Student: The target is the ABC transporter Uup C-terminal domain-containing protein from Anaerolineae.

Target sequence: MADKSSDSYDKVRLYRELVLKYEEIDAEIDALIMAVSGAPDKLSSTERDRYRELARRRDELQNEMRWLEQQLMGEDDPDKTE

Starting nanobody, numbered sequentially: QVQLQESGGGLVQAGGSLRLSCAASGYTSSILLMGWYRQAPGKEREFVAAIVGKSLTDYADSVKGRFTISRDNAKNTVYLQMNSLKPEDTAVYYCAAYSVGGNRYAYWGQGTQVTVSS

Predicted structure:
């Protein structure tokens, strides 16, 4: 049964899952760019669409991760002043 | 950049215990979360346990009640106490650290083998 810390469990789990997804997407973007020798302007129309989709997903994940980082950092240190 | 080094793995009989250690070095002040993953032969890497700060923890259902993650006061070293070990716990155990604000969000150790004989 959920207790008062269940929201913190959910945030920790979500954060680590998002980080792994972010790394997977970042690796896919790197592979796409490396296939054209690191020159994104050489991507075909289809490859450019794929790149754009991957970049959008990566940005969405990063925004959510930054929000979660702020929440988790507040729970990490009960002594905020040091 | 963060470097992680695992230790404490080995061979143990079912029902036994092991304690893994993971020492972090480098820019450790940026680490938000530390944890453990494991990978058995032929399987995907799976989550085991994580800790944020001093006491905010999460565990995989398969290890809850048997494994305990903890972190020292300096937050440079994380431990995984593994009790009541089962053959199904056999895997390479990887330490992970998740950092904020950098180019790279995750750092991984080289892994330490845990083998639980029946």
């Amino acid at each position: 049964m959920a207790d008062k810390s269940s929201d913190s469990y959910d945030k920790v789990r979500l954060y680590r899952e998002l980080v792994l997804k972010y790394e997977e997407i970042d690796a896919e973007i790197d592979a796409l760019i490396m296939a054209v020798s690191g020159a994104p302007d050489k991507l075909s129309s289809t490859e450019r669409d794929r790149y754009r989709e991957l970049a959008r997903r990566r940005d969405e994940l990063q925004n959510e991760m930054r929000w979660l980082e702020q929440q988790l950092m507040g729970e990490d240190d009960p002594d905020k002043t040091e | 950049q963060v470097q992680l080094q695992e230790s404490g793995g080995g061979l143990v009989q079912a029902g036994g215990s092991l304690r893994l250690s993971c020492a972090a070095s480098g820019y450790t002040s940026s680490i938000l979360l530390m944890g453990w993953y494991r990978q058995a032969p032929g399987k995907e890497r799976e989550f085991v346990a994580a800790i944020v700060g001093k006491s905010l923890t999460d565990y995989a259902d398969s290890v809850k009640g048997r494994f305990t993650i903890s972190r020292d006061n300096a937050k440079n070293t994380v431990y995984l106490q593994m009790n009541s070990l089962k053959p199904e716990d056999t895997a390479v155990y990887y330490c992970a650290a998740y950092s904020v604000g950098g180019n790279r969000y995750a750092y991984w150790g080289q892994g330490t083998q845990v083998t639980v004989s029946s």

Tutor: Every structure and binding change here comes from a computational model of the interface, not from measurement.

Student: The first variant makes Tyr98Asp and Tyr105Arg in the binder's CDR3. Tyr98 rests on the target's Tyr15, Arg16 and Val19; Tyr105 meets its Tyr22 and Met65 and hydrogen-bonds to Gln62. Keep it or drop it?

Tutor: Either way; predicted binding hardly shifts, so the start remains the working design. Both new residues hydrogen-bond to Tyr15. Arg105 forms a salt bridge with the target's Glu69, but Asp98 puts a negative charge near that same glutamate, so gains and costs may cancel.

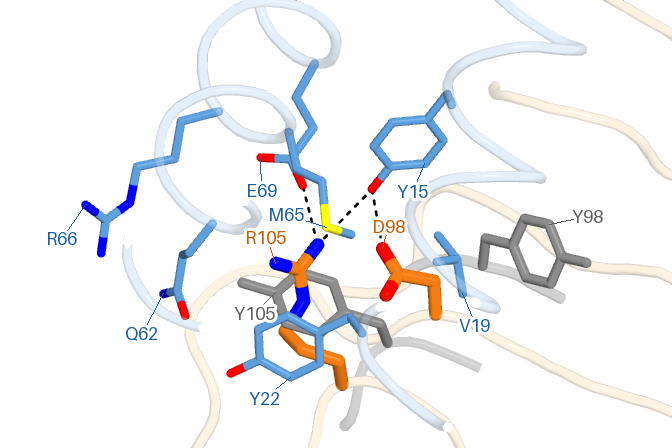
Tyr98Asp and Tyr105Arg near target Tyr15, Val19, Tyr22, Met65 and Glu69, with old side chains gray, new ones orange and target residues blue. Only one of the repeated predictions is pictured each time, with dashes for its possible hydrogen bonds; a bond that most other predictions lack is treated as absent in the text.

Student: In CDR2, Leu56 lies against the target's Ser8 and Val12, while CDR3's Arg104 forms a salt bridge with its Glu23. Should Leu56Ser with Arg104His be avoided?

Tutor: Yes, predicted binding drops, and no reliable bound arrangement emerges. Losing hydrophobic cover or positive charge could be responsible; this pair cannot tell us which.

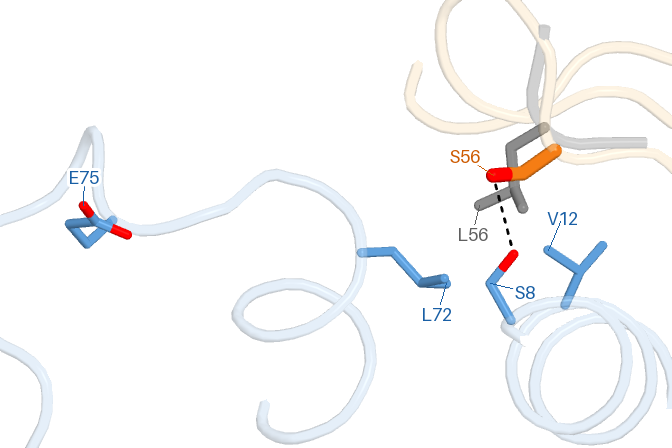
Leu56Ser beside target Ser8, Val12, Leu72 and Glu75.

Student: Would Val100Tyr with Arg104Lys help or hurt? CDR3's Val100 touches the target's Glu69, and Arg104 pairs with Glu23.

Tutor: Help, by prediction, and this becomes the working design. Tyr100 keeps Glu69 and reaches the target's Met73, while Lys104 holds no steady contact. The ring's reach might outweigh the lost salt bridge, but neither edit is isolated here.

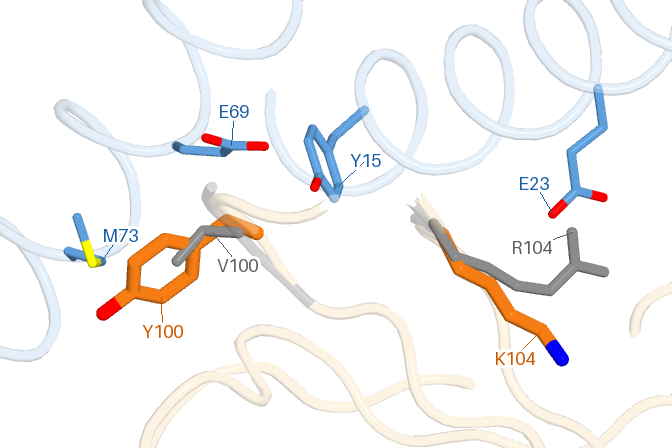
Val100Tyr and Arg104Lys with target Tyr15, Glu23, Glu69 and Met73.

Student: CDR1's Leu32 nestles against the target's Tyr15, Glu69 and Leu72. Is Leu32Phe a gain, a loss or neutral?

Tutor: A predicted loss, with no dependable placement on the target. Phenylalanine is hydrophobic too, but its broad, rigid ring may not fit where branched leucine does.

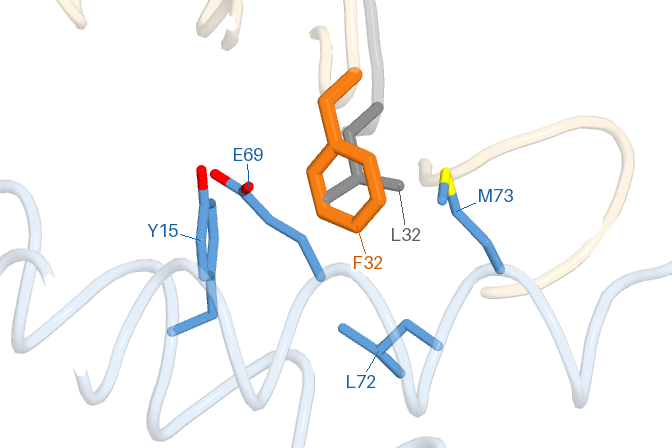
Leu32Phe among target Tyr15, Glu69, Leu72 and Met73.

Student: Should I expect Tyr98Phe to leave binding intact or change it? Tyr98 sits on the target's Tyr15, Arg16 and Val19.

Tutor: Change it, much for the better in the model, so we carry it forward. Phe98 contacts Arg16, Val19 and now Leu20 instead of Tyr15. Without a hydroxyl to accommodate, the ring probably settles more easily on this largely nonpolar stretch of helix.

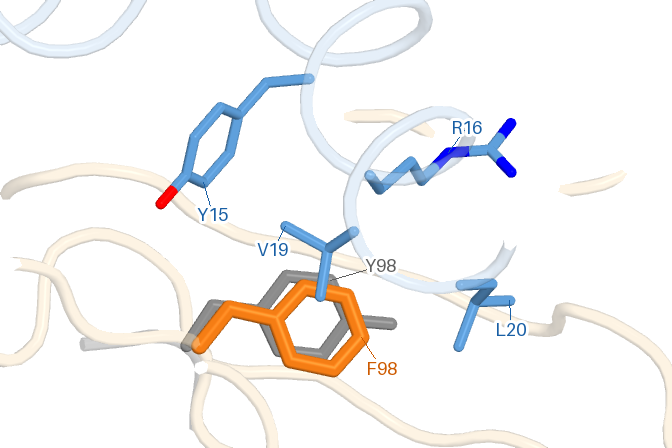
Tyr98Phe beside target Tyr15, Arg16, Val19 and Leu20.

Student: Tyr100 contacts the target's Glu69 and Met73, and Lys104 only grazes Glu23. If the working design acquires Tyr100Val and Lys104Arg, which way does binding move?

Tutor: Probably nowhere; the prediction stays about flat, and we retain Tyr100 and Lys104. Val100 touches only Glu69, and Arg104 merely brushes Glu23. With Phe98 present, the earlier pair's advantage no longer shows, and the contacts don't explain why.

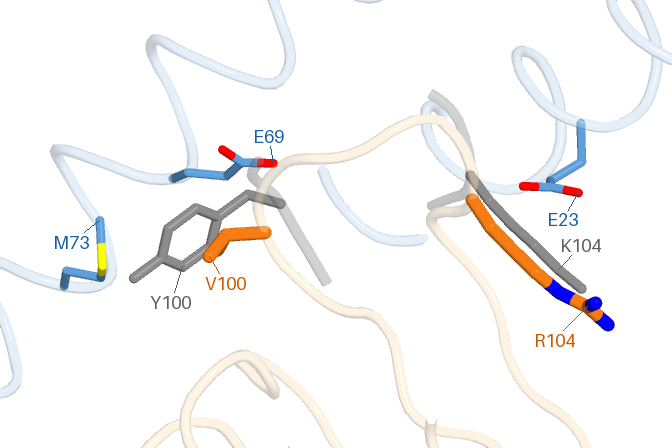
Tyr100Val and Lys104Arg with target Glu23, Glu69 and Met73.

Student: CDR2's Val52 rests on the target's Val12. Would you keep Val52Leu or drop it?

Tutor: Either would do; computed binding is similar, so valine stays. Leu52 also reaches the target's Leu72, while the binder's Leu33 picks up Arg16 and its Tyr105 picks up Val19. There seems to be room for a longer side chain, but little reward.

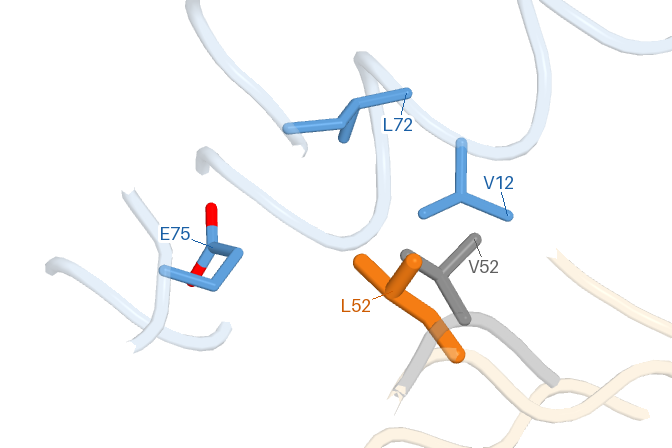
Val52Leu near target Val12, Leu72 and Glu75.

Student: Tyr105 lies against the target's Tyr22, Gln62 and Met65, hydrogen-bonding to Gln62 and, through the backbone, to Glu23. Should Tyr105Thr be avoided?

Tutor: Yes, modelled binding falls. Thr105 only skims the surface, and the binder's Ala106 loses its backbone hydrogen bond to Glu23. Threonine is probably too short to span Tyr22 and Met65, which both tyrosine and arginine reach.

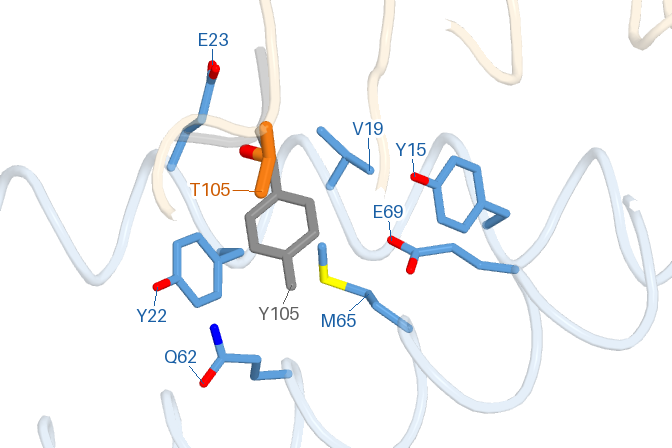
Tyr105Thr with target Tyr22, Glu23, Gln62 and Met65.

Student: Would Tyr100Val alone help or hurt, given the ring's contacts with the target's Glu69 and Met73?

Tutor: Neither, really, in the prediction, so tyrosine remains. Val100 gives up Met73, and the binder's Tyr105 and Ala106 lose their backbone hydrogen bonds to Glu23, while Phe98 gains the target's Tyr15. The loop appears able to resettle at little cost.

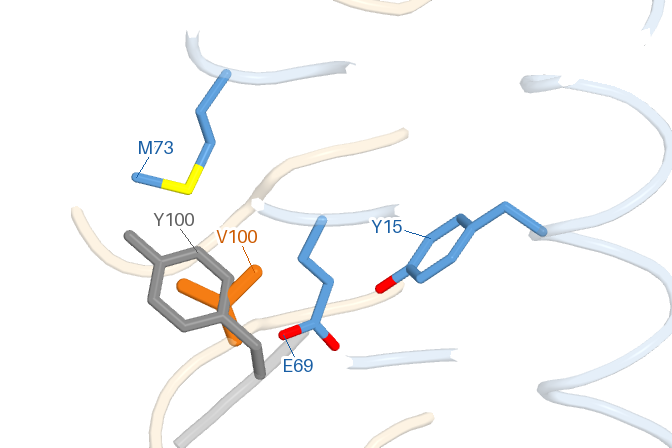
Tyr100Val beside target Tyr15, Glu69 and Met73.

Student: Phe98 covers the target's Arg16, Val19 and Leu20. How would you label Phe98Leu: gain, loss or neutral?

Tutor: A large predicted loss. Leu98 touches Tyr15, Arg16 and Val19 but misses Leu20, although the binder's Leu32 gains the target's Met73. Being hydrophobic seems insufficient; phenylalanine's flat shape and reach probably matter. Tyrosine and aspartate also miss Leu20, and both were tried only before Phe98 arrived.

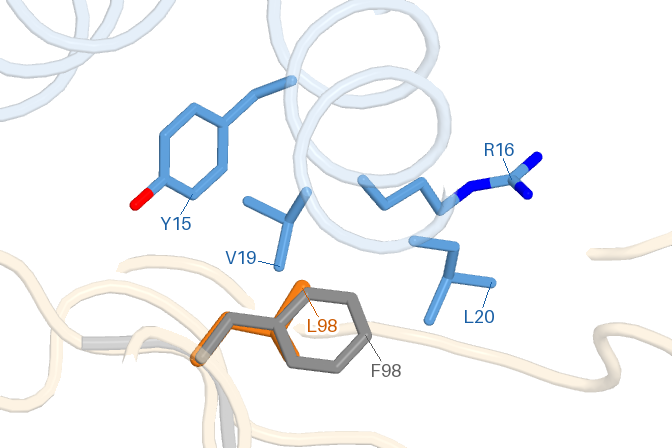
Phe98Leu beside target Tyr15, Arg16, Val19 and Leu20.

Student: CDR2's Gly53 just brushes the target's Asp76, as CDR3's Asn103 does its Tyr22. Should Gly53Tyr with Asn103Val leave binding intact or change it?

Tutor: Leave it about intact, the model suggests, and neither edit is adopted. Tyr53 spreads over the target's Met73, Asp76 and Pro78, while Val103 finds no lasting partner. Contacts toward the target's tail may be worth little, or the edits may offset each other.

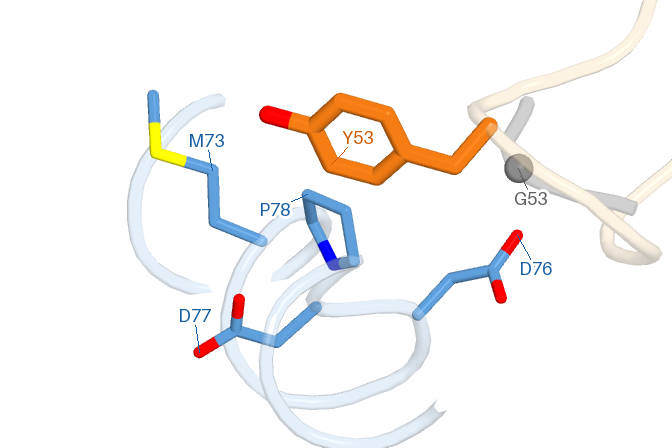
Gly53Tyr near target Met73, Asp76, Asp77 and Pro78.

Student: Suppose the working design acquires Phe98Leu and Tyr105Phe. Phe98 contacts the target's Arg16, Val19 and Leu20; Tyr105 contacts Tyr22 and Met65 and hydrogen-bonds to Gln62 and Glu23. Where does binding go?

Tutor: Sharply downward, by prediction, with no trustworthy complex. Phe98Leu is already very costly alone, so we cannot say whether removing Tyr105's hydroxyl matters.

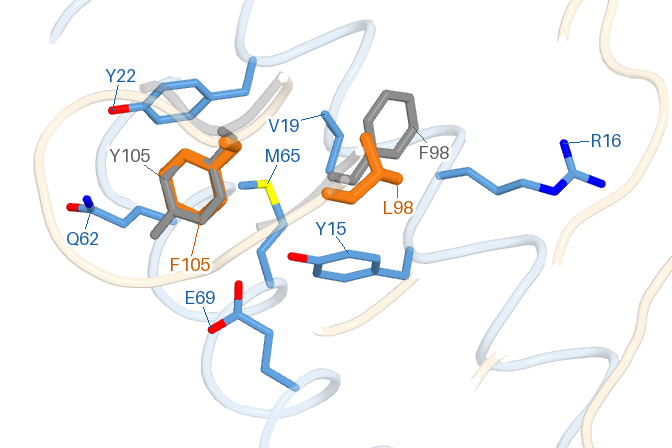
Phe98Leu and Tyr105Phe with target Arg16, Val19, Tyr22, Gln62 and Met65.

Student: CDR3's Ser99 makes only glancing contact with the target's Tyr15 and Glu69. Do we keep Ser99Val or drop it?

Tutor: Keep it; predicted binding improves, and it joins the working design. Val99 touches those residues just as lightly, so contacts don't explain the gain. Its branched side chain might steady the loop between Phe98 and Tyr100.

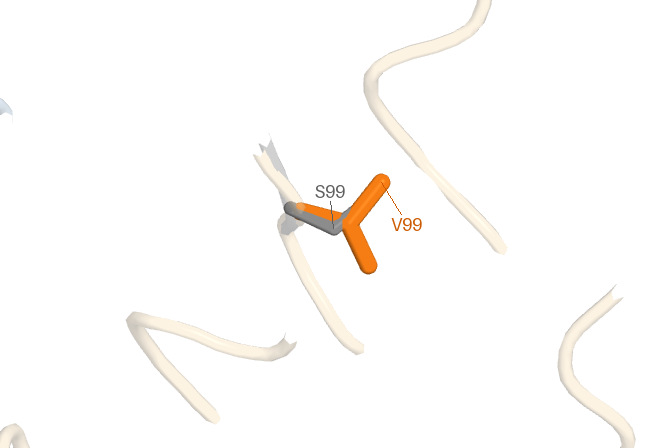
Ser99Val, with no target residue close enough to be drawn.

Student: Leu32 now meets the target's Tyr15, Glu69, Leu72 and Met73. Is Leu32His one to avoid?

Tutor: Yes, computed binding drops steeply, and the model cannot place the binder with confidence. Histidine brings a polar ring to a mostly hydrophobic patch. Since phenylalanine also fares poorly, both shape and polarity probably count.

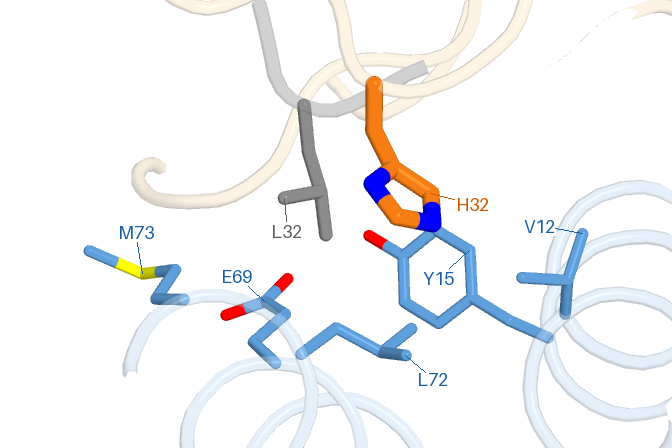
Leu32His among target Tyr15, Glu69, Leu72 and Met73.

Student: CDR2's Asp58 lies against the target's Tyr9, hydrogen-bonds to it and forms a salt bridge with Arg16. Would Asp58Thr help or hurt?

Tutor: Neither to speak of in the model, so aspartate stays. Thr58 loses both polar links but nestles against Tyr9 and Val12. The binder's Leu56 gains Tyr9, and its Leu33 trades Tyr15 for Arg16. Nonpolar packing may make up for the salt bridge.

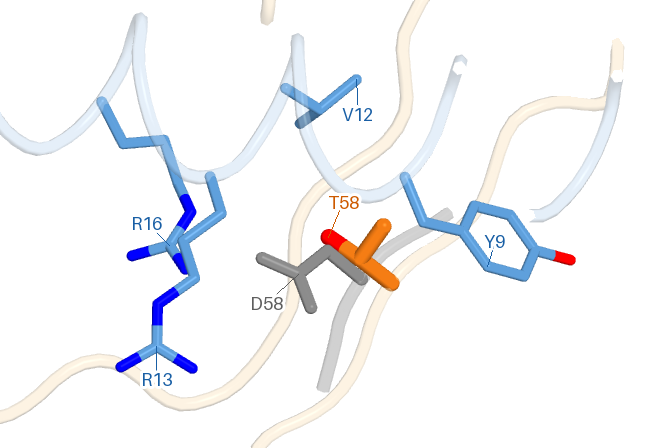
Asp58Thr near target Tyr9, Val12, Arg13 and Arg16.

Student: Leu56 touches the target's Ser8, Val12 and Glu75. Gain, loss or neutral for Leu56Gly?

Tutor: A heavy predicted loss, leaving no convincing bound structure. Glycine removes the side chain covering Val12 and may loosen CDR2. That fits the earlier setback involving Leu56Ser, though that variant had a second edit.

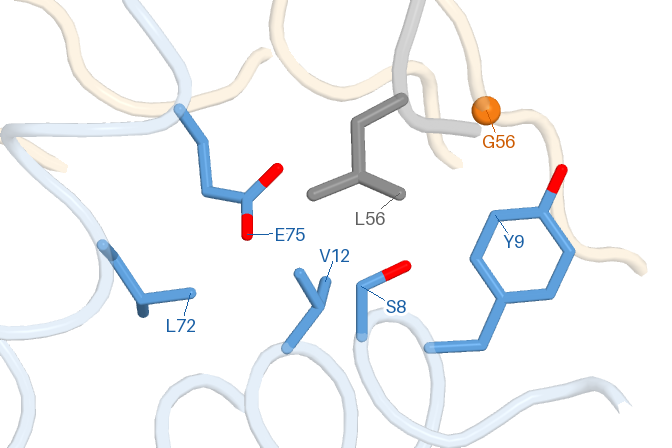
Leu56Gly beside target Ser8, Tyr9, Val12, Leu72 and Glu75.

Student: Which design comes out best overall?

Tutor: The one carrying Tyr98Phe, Ser99Val, Val100Tyr and Arg104Lys. It is predicted to bind far better than the start, with moderate confidence in its interface.

Final sequence: QVQLQESGGGLVQAGGSLRLSCAASGYTSSILLMGWYRQAPGKEREFVAAIVGKSLTDYADSVKGRFTISRDNAKNTVYLQMNSLKPEDTAVYYCAAFVYGGNKYAYWGQGTQVTVSS

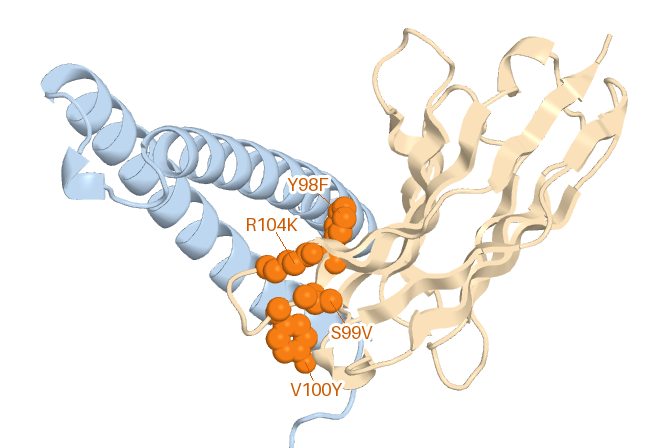
The whole final complex, with the target pale blue, the binder pale orange and side chains that differ from the start as orange spheres.

Student: So what does this target want from a binder?

Tutor: The predictions favor well-fitted, largely hydrophobic side chains against its helices. They favor binder Phe98 over the target's Arg16, Val19 and Leu20; Leu32 against its Tyr15, Glu69, Leu72 and Met73; and Leu56 over its Val12. Binder position 105 seems to need a long side chain, such as tyrosine, spanning the target's Tyr22 and Met65, and valine is preferred to serine at 99.

Binder positions 52, 58 and 100 tolerate the alternatives tried, and the salt bridges from 58 and 104 appear dispensable. The predictions argue against rings at 32, leucine at 98, threonine at 105 and stripping away the side chain at 56.